Scientist: The target is a nuclear transport factor 2 family protein from Verrucomicrobiota.

Target sequence: MDTNNTISLPAVVASFLGAANRFDAVAAAACFTSDATFRDNGREFIGTAAIERLMTESNEVRPHITVTSAKVDGTTAGIVGTVVGNFPESPVELDFEFQLQDGKISQLTVS

Starting minibinder: FEFTEEERELFRRLMRELEEAIRREVERLEGVDEEEKEEIYRKLRRKAARSLNEVLFRYVKEERRRRERQ

A model of the two together, with the target as the first chain:
């Protein structure tokens, strides 16, 4: 099975990953519903303004996400990605769990 | 933003101490087989590493700002 992130990903998930990899916090946040929840390492960010601020800070270390596996099931997409950036733990493998609603991300948990 | 080699070495030193402590506490778990202990260790280590990175990032940014004002 092909584990790259192109054909098997929902369009909005691919858009989010592309925006994140371009360090475009505005575009990345626009992929979320207005009341979406982003959970990152046990921290919770609610709403697109908070998510944009999170992405802006994260972009300081210029993270790049390479998808190594993906599993899509209805409105849920689970991604394993290798993240490389200007942080001491790099490279790191993270699990991205997306919930989708009306073509947007309603919940993202990164762990 | 970019961590200096000294800051990366600090991260590595602190992580080694955390890894040892986590391993020690996981070994003491009762009613948990070895495969399960390894899984718990991996999850705790990953969380510790991410948390340490976040704390160090904020600390280094604040220290650099303070020194620039001096």

All structures and binding effects here are computed estimates, untested by experiment.

The first step edits the binder with R28A. What happens?

Colleague: Predicted affinity is essentially unchanged. Neither arginine nor alanine at this helix 1 position makes a lasting contact with the target, and the edit is not kept.

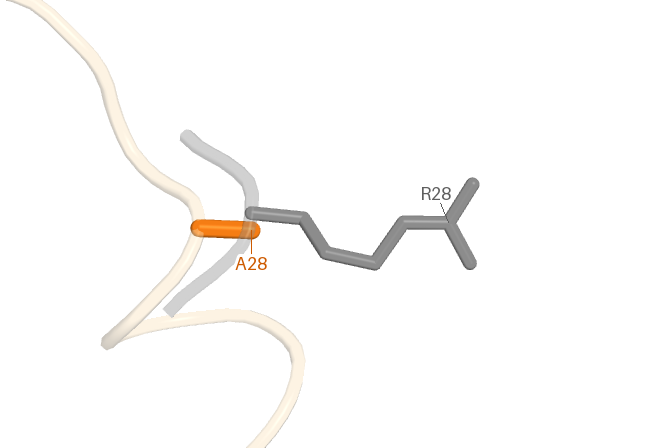
R28A, with the old side chain gray and the new one orange; target residues, blue in close-ups, are too distant to appear. The close-ups each come from a single predicted structure, whose polar contacts are dashed; some don't hold up in repeat predictions, and the text doesn't count them.

Scientist: What about E2Y/F11H/R58D?

Colleague: Predicted affinity falls. Tyr2 rests more fully against target Asn86, and Asp58 removes a positive charge near target Arg43. Both look harmless, so the cost may come from His11, a more polar partner than phenylalanine for target Pro88 and Glu89, though that edit is not isolated.

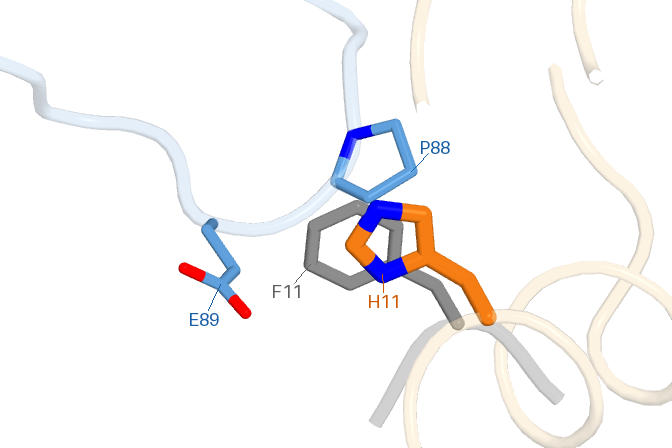
F11H beside target Pro88 and Glu89.

Scientist: And R50E, in helix 2?

Colleague: Predicted affinity falls sharply. Binder Arg50 forms a salt bridge with target Asp40 and lies against Asn41 and Leu94. With glutamate, the binder cannot be placed reliably, plausibly because an acid would now face another acid.

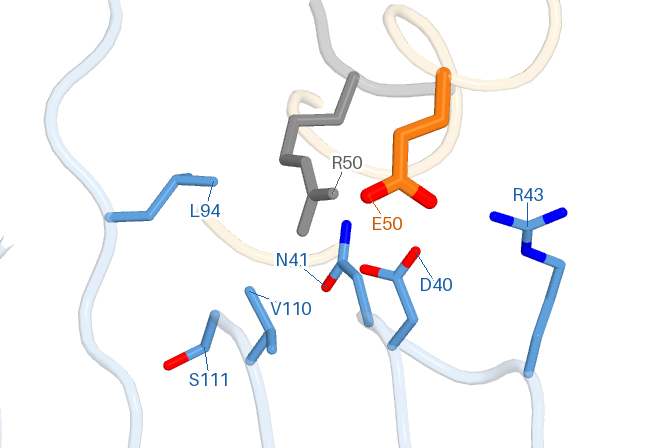
R50E with target Asp40, Asn41, Arg43 and Leu94.

Scientist: How does A49R/S51A fare?

Colleague: There is a large fall in predicted affinity. Binder Ala49 sits against target Glu89, and binder Ser51 hydrogen-bonds to target Asn41. The variant's placement is uncertain; crowding by arginine, loss of the serine hydroxyl, or both could be responsible.

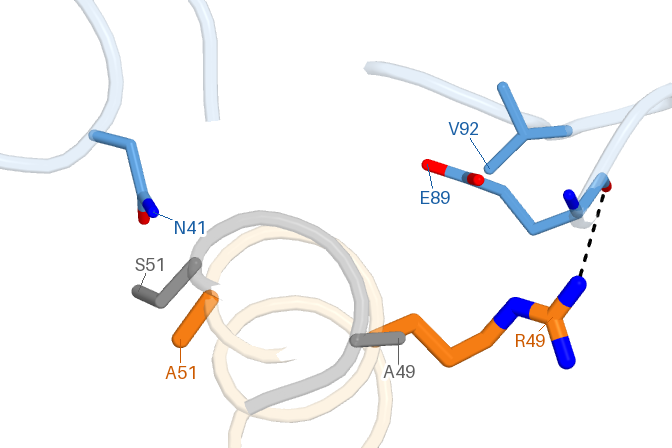
A49R/S51A with target Asn41, Glu89 and Val92.

Scientist: What does N53Y do?

Colleague: Predicted affinity rises, making this the best design so far. The asparagine in helix 2 only grazes the target loop from Phe87 to Glu89, whereas tyrosine settles against Phe87 and Pro88, probably burying more of their nonpolar surface. Binder Glu2 also comes to rest on target Asn86, while binder Ala49 loosens from target Glu89.

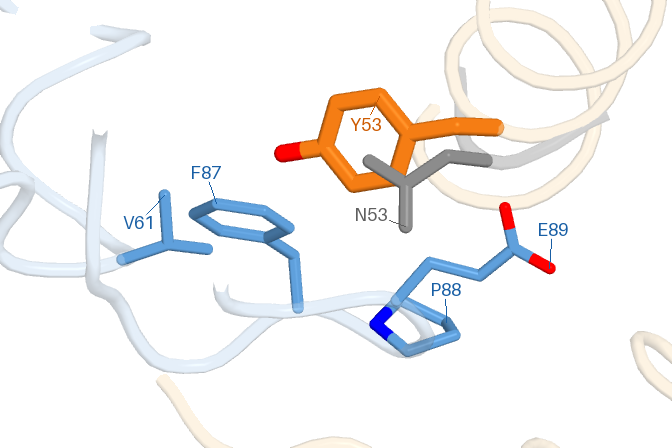
N53Y with target Val61, Phe87, Pro88 and Glu89.

Scientist: With Tyr53 carried forward, what about E54D?

Colleague: Predicted affinity holds steady, so Glu54 stays. In this design the glutamate lies near the like charge of target Asp40, while the shorter aspartate pairs with target Arg43. Binder Arg50 loses a hydrogen bond to the backbone of target Val110, which may offset any benefit.

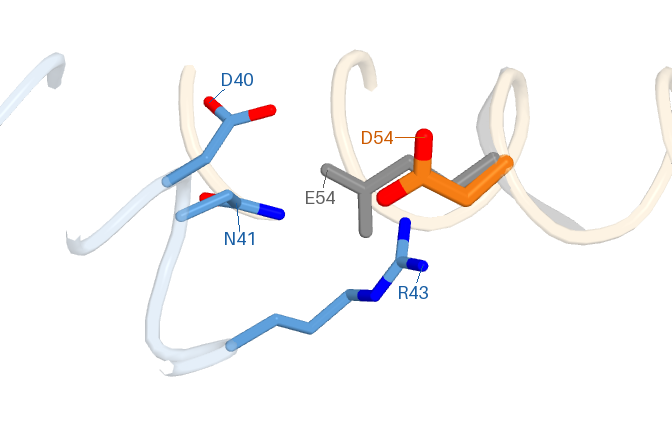
E54D with target Asp40, Asn41 and Arg43.

Scientist: And Y53G/R58Y?

Colleague: Predicted affinity stays about level, and neither edit is kept. Glycine gives up the packing against target Phe87 and Pro88, and binder Arg45, Arg46 and Arg50 lose polar contacts. Tyr58, however, replaces a repulsion near target Arg43 with packing and a hydrogen bond to target Glu57. The gains and losses may cancel.

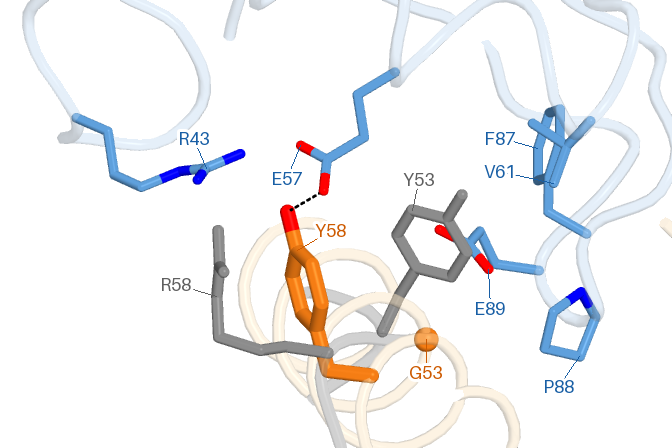
Y53G/R58Y with target Arg43, Glu57, Phe87 and Pro88.

Scientist: What comes of E5P/Y53I?

Colleague: A rise in predicted affinity, and both edits enter the best design so far. Position 5 in helix 1 has no stable target contact either way. Ile53 covers target Phe87 and Pro88 as tyrosine does, suggesting that this patch needs no aromatic partner. Isoleucine may fit better, or proline may steady the start of its helix; this step cannot separate them.

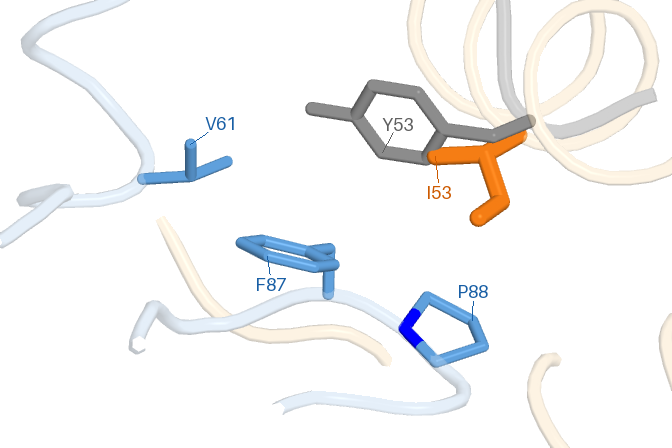
Y53I with target Val61, Phe87 and Pro88.

Scientist: How about A49V/K61M?

Colleague: Predicted affinity falls steeply. Val49 reaches target Glu89 more fully than alanine, but Met61 gives up lysine's salt bridges to target Glu57 and Glu60. The binder's N-terminal loop also loses hydrogen bonds to target Glu60 and Asn86. Removing a positive charge beside that acidic helix is a plausible cause, although valine may contribute.

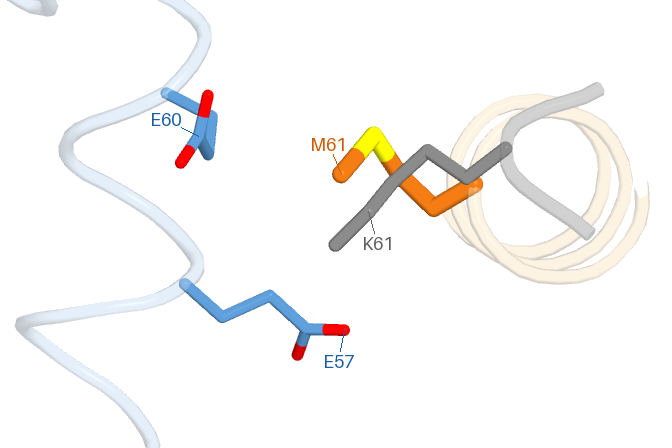
K61M with target Glu57 and Glu60.

Scientist: What happens with F3N/R50M?

Colleague: Predicted affinity falls a long way. No dependable binding arrangement emerges. Asparagine removes the binder ring that lies on target Phe87 and Pro88, and methionine, though long, cannot reproduce arginine's salt bridge to target Asp40 or hydrogen bond to Val110. Either loss could matter.

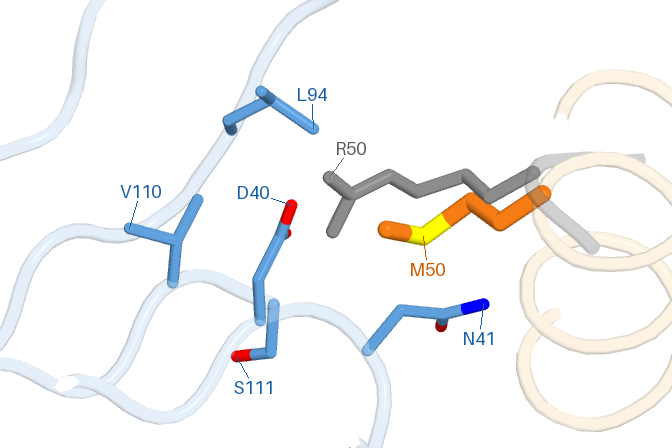
R50M, overlaid on the earlier design's pose, with target Asp40, Asn41, Leu94 and Val110.

Scientist: And S51Y/F57V?

Colleague: Predicted affinity falls. Tyr51 merely brushes target Asn41, where serine makes a hydrogen bond. Val57 hardly reaches the target helix, where phenylalanine covers Glu57, Glu60 and Val61. One replacement may be too bulky and the other too short.

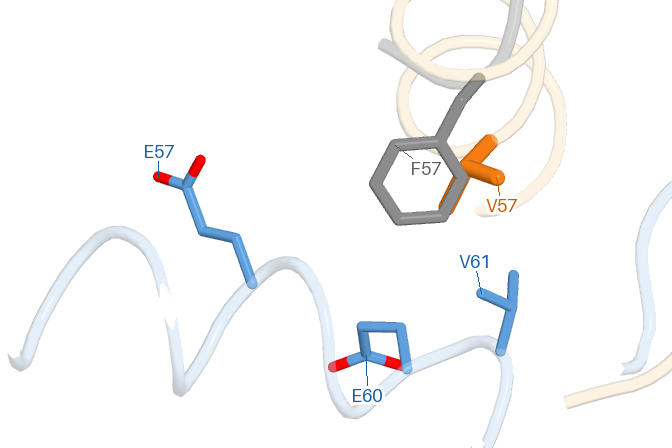
F57V with target Glu57, Glu60 and Val61.

Scientist: What does F1V/E2R/R45Q give?

Colleague: A large fall in predicted affinity. Before the edits, binder Phe1 lies on target Glu60 and makes backbone hydrogen bonds to it and Asn86. Binder Glu2 also holds Asn86, and binder Arg45 pairs with target Glu89. Afterwards the complex is too uncertain to show which edit matters.

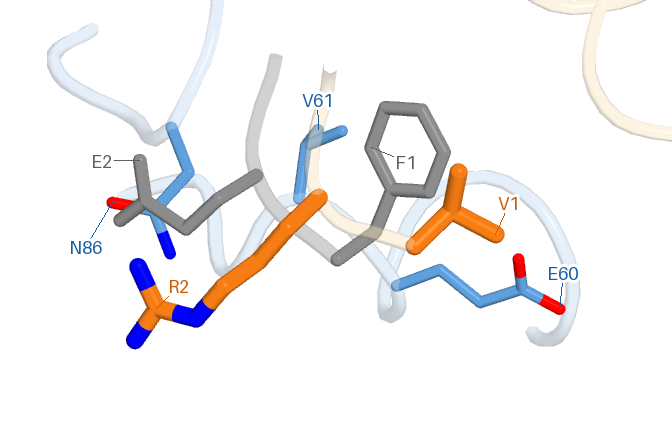
F1V/E2R with target Glu60, Val61 and Asn86.

Scientist: How does F11W/F57K turn out?

Colleague: Predicted affinity falls markedly. Trp11 keeps the contact with target Pro88 and Glu89, while Lys57 trades broad packing on the target helix for a salt bridge to Glu60. That charge pair may not repay the lost packing, or the larger tryptophan may fit less comfortably.

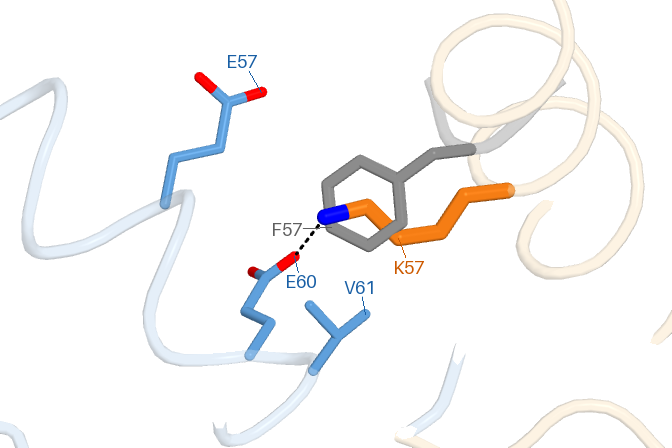
F57K with target Glu57, Glu60 and Val61.

Scientist: What about E54S?

Colleague: Predicted affinity scarcely moves, and the edit is set aside. Serine replaces glutamate's salt bridge and packing against target Arg43 with a hydrogen bond, so a negative charge here appears dispensable.

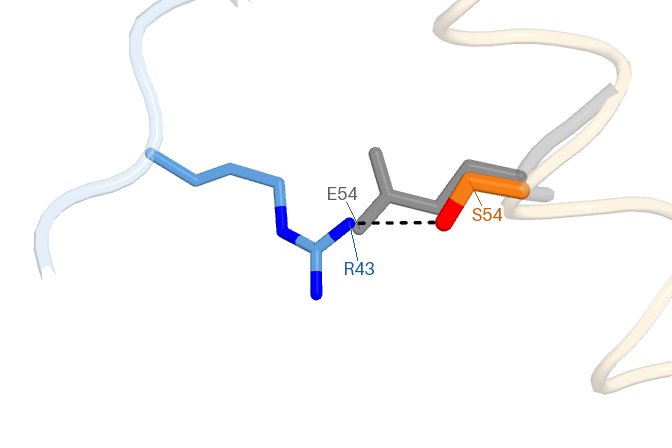
E54S beside target Arg43.

Scientist: And R8M/I53H?

Colleague: Predicted affinity falls heavily. Met8 in helix 1 lies against target Phe87 and Pro88, which arginine only skims. His53 keeps target Phe87 but leaves Pro88 and hydrogen-bonds to Glu89, which loses its salt bridge with binder Arg45. Binder Glu2 also releases target Asn86. A polar residue at 53 may disturb the fit along this loop, though Met8 could share the blame.

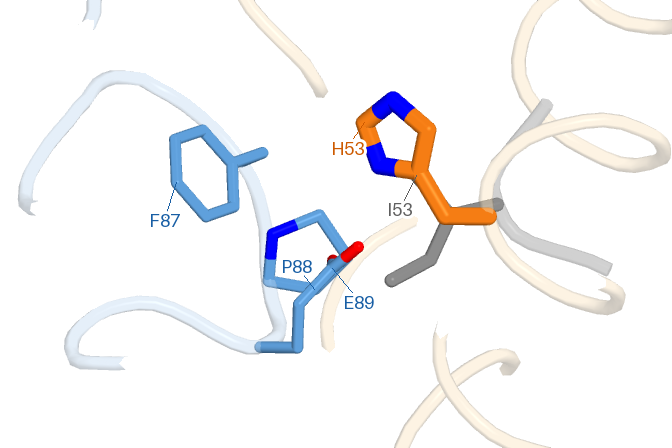
I53H with target Phe87, Pro88 and Glu89.

Scientist: What follows from F1H/F11N/R45K?

Colleague: Predicted affinity falls greatly. The binder's position becomes doubtful, so only the old contacts offer clues: Phe1 on target Glu60, Phe11 on target Pro88 and Glu89, and Arg45 paired with that same Glu89. Lysine preserves the charge, making the lost phenylalanines likelier, but unproven, causes.

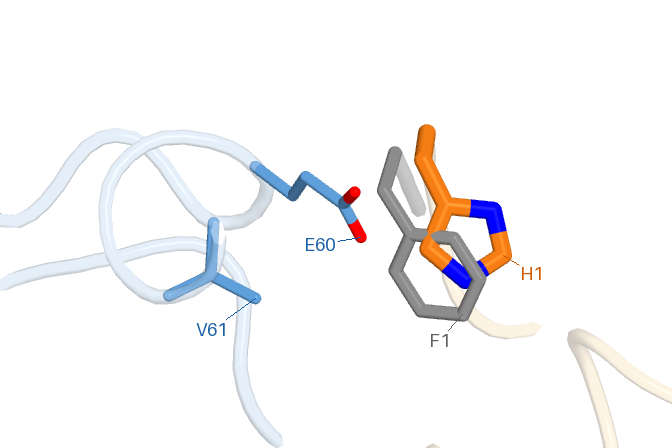
F1H with target Glu60 and Val61.

Scientist: How about E2I/K47I/F57P?

Colleague: Predicted affinity falls sharply, with no trustworthy model of the complex. The edits replace binder residues that touch target Asn86, Asn41 and the helix around Glu60, respectively. Proline lacks a backbone hydrogen-bond donor and may distort helix 2, but its effect is not isolated.

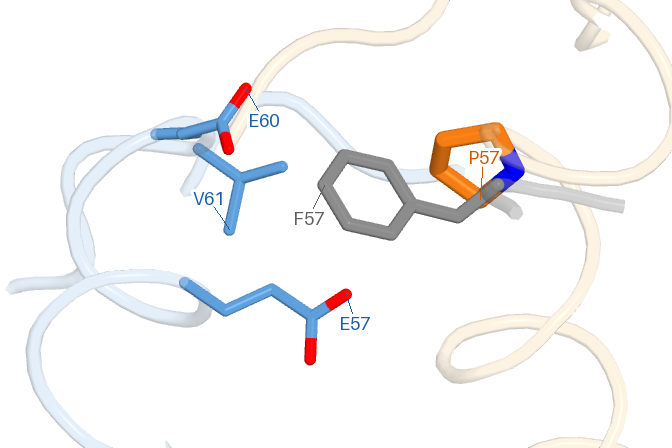
F57P, overlaid on the earlier design's pose, with target Glu57, Glu60 and Val61.

Scientist: And R46K/E54S/F57H?

Colleague: Predicted affinity rises, and all three edits are kept. Lys46 retains arginine's hydrogen bonds to the backbone of target Glu93 and Ser111 but no longer leans on Leu94. Ser54 only brushes target Arg43. His57 covers less of the target helix than phenylalanine, yet stays against Glu60 and adds a hydrogen bond to it. Since E54S alone changes little, the gain probably involves Lys46, His57 or the combination.

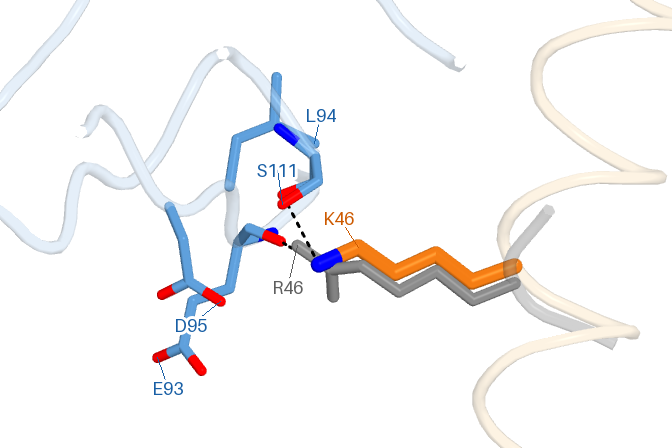
R46K with target Glu93, Leu94, Asp95 and Ser111.

Scientist: Which design is best overall?

Colleague: The one carrying E5P/R46K/N53I/E54S/F57H. Its predicted affinity is far above the starting design's, and its interface is modelled with confidence.

Final sequence: FEFTPEERELFRRLMRELEEAIRREVERLEGVDEEEKEEIYRKLRKKAARSLISVLHRYVKEERRRRERQ

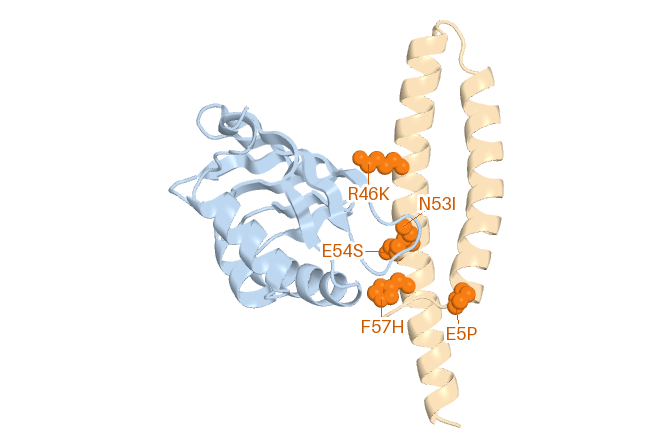
The final complex, with the target pale blue, the binder pale orange and side chains that differ from the start as orange spheres.

Scientist: So what does this target want from a binder?

Colleague: The predictions favor nonpolar cover for the target loop around Phe87 and Pro88, supplied by binder Phe3, Phe11 and Ile53. They also favor positive charges along helix 2: Arg50 facing target Asp40 has the clearest support, alongside Arg45 facing target Glu89, Lys61 facing target Glu60, and lysine or arginine at 46 reaching the target backbone.

Binder Phe1 and a ring at 57, histidine in the best design, rest on target Glu60, while the small hydroxyl side chain of binder Ser51 suits target Asn41. Binder position 54 tolerates either acid or serine.

The predictions argue against reversing the charge at binder position 50. More tentatively, because those edits come in groups, they disfavor polar replacements at 1, 3, 11 and 53, larger residues at 49, losing the serine at 51 or the charge at 61, and valine, lysine or proline at 57.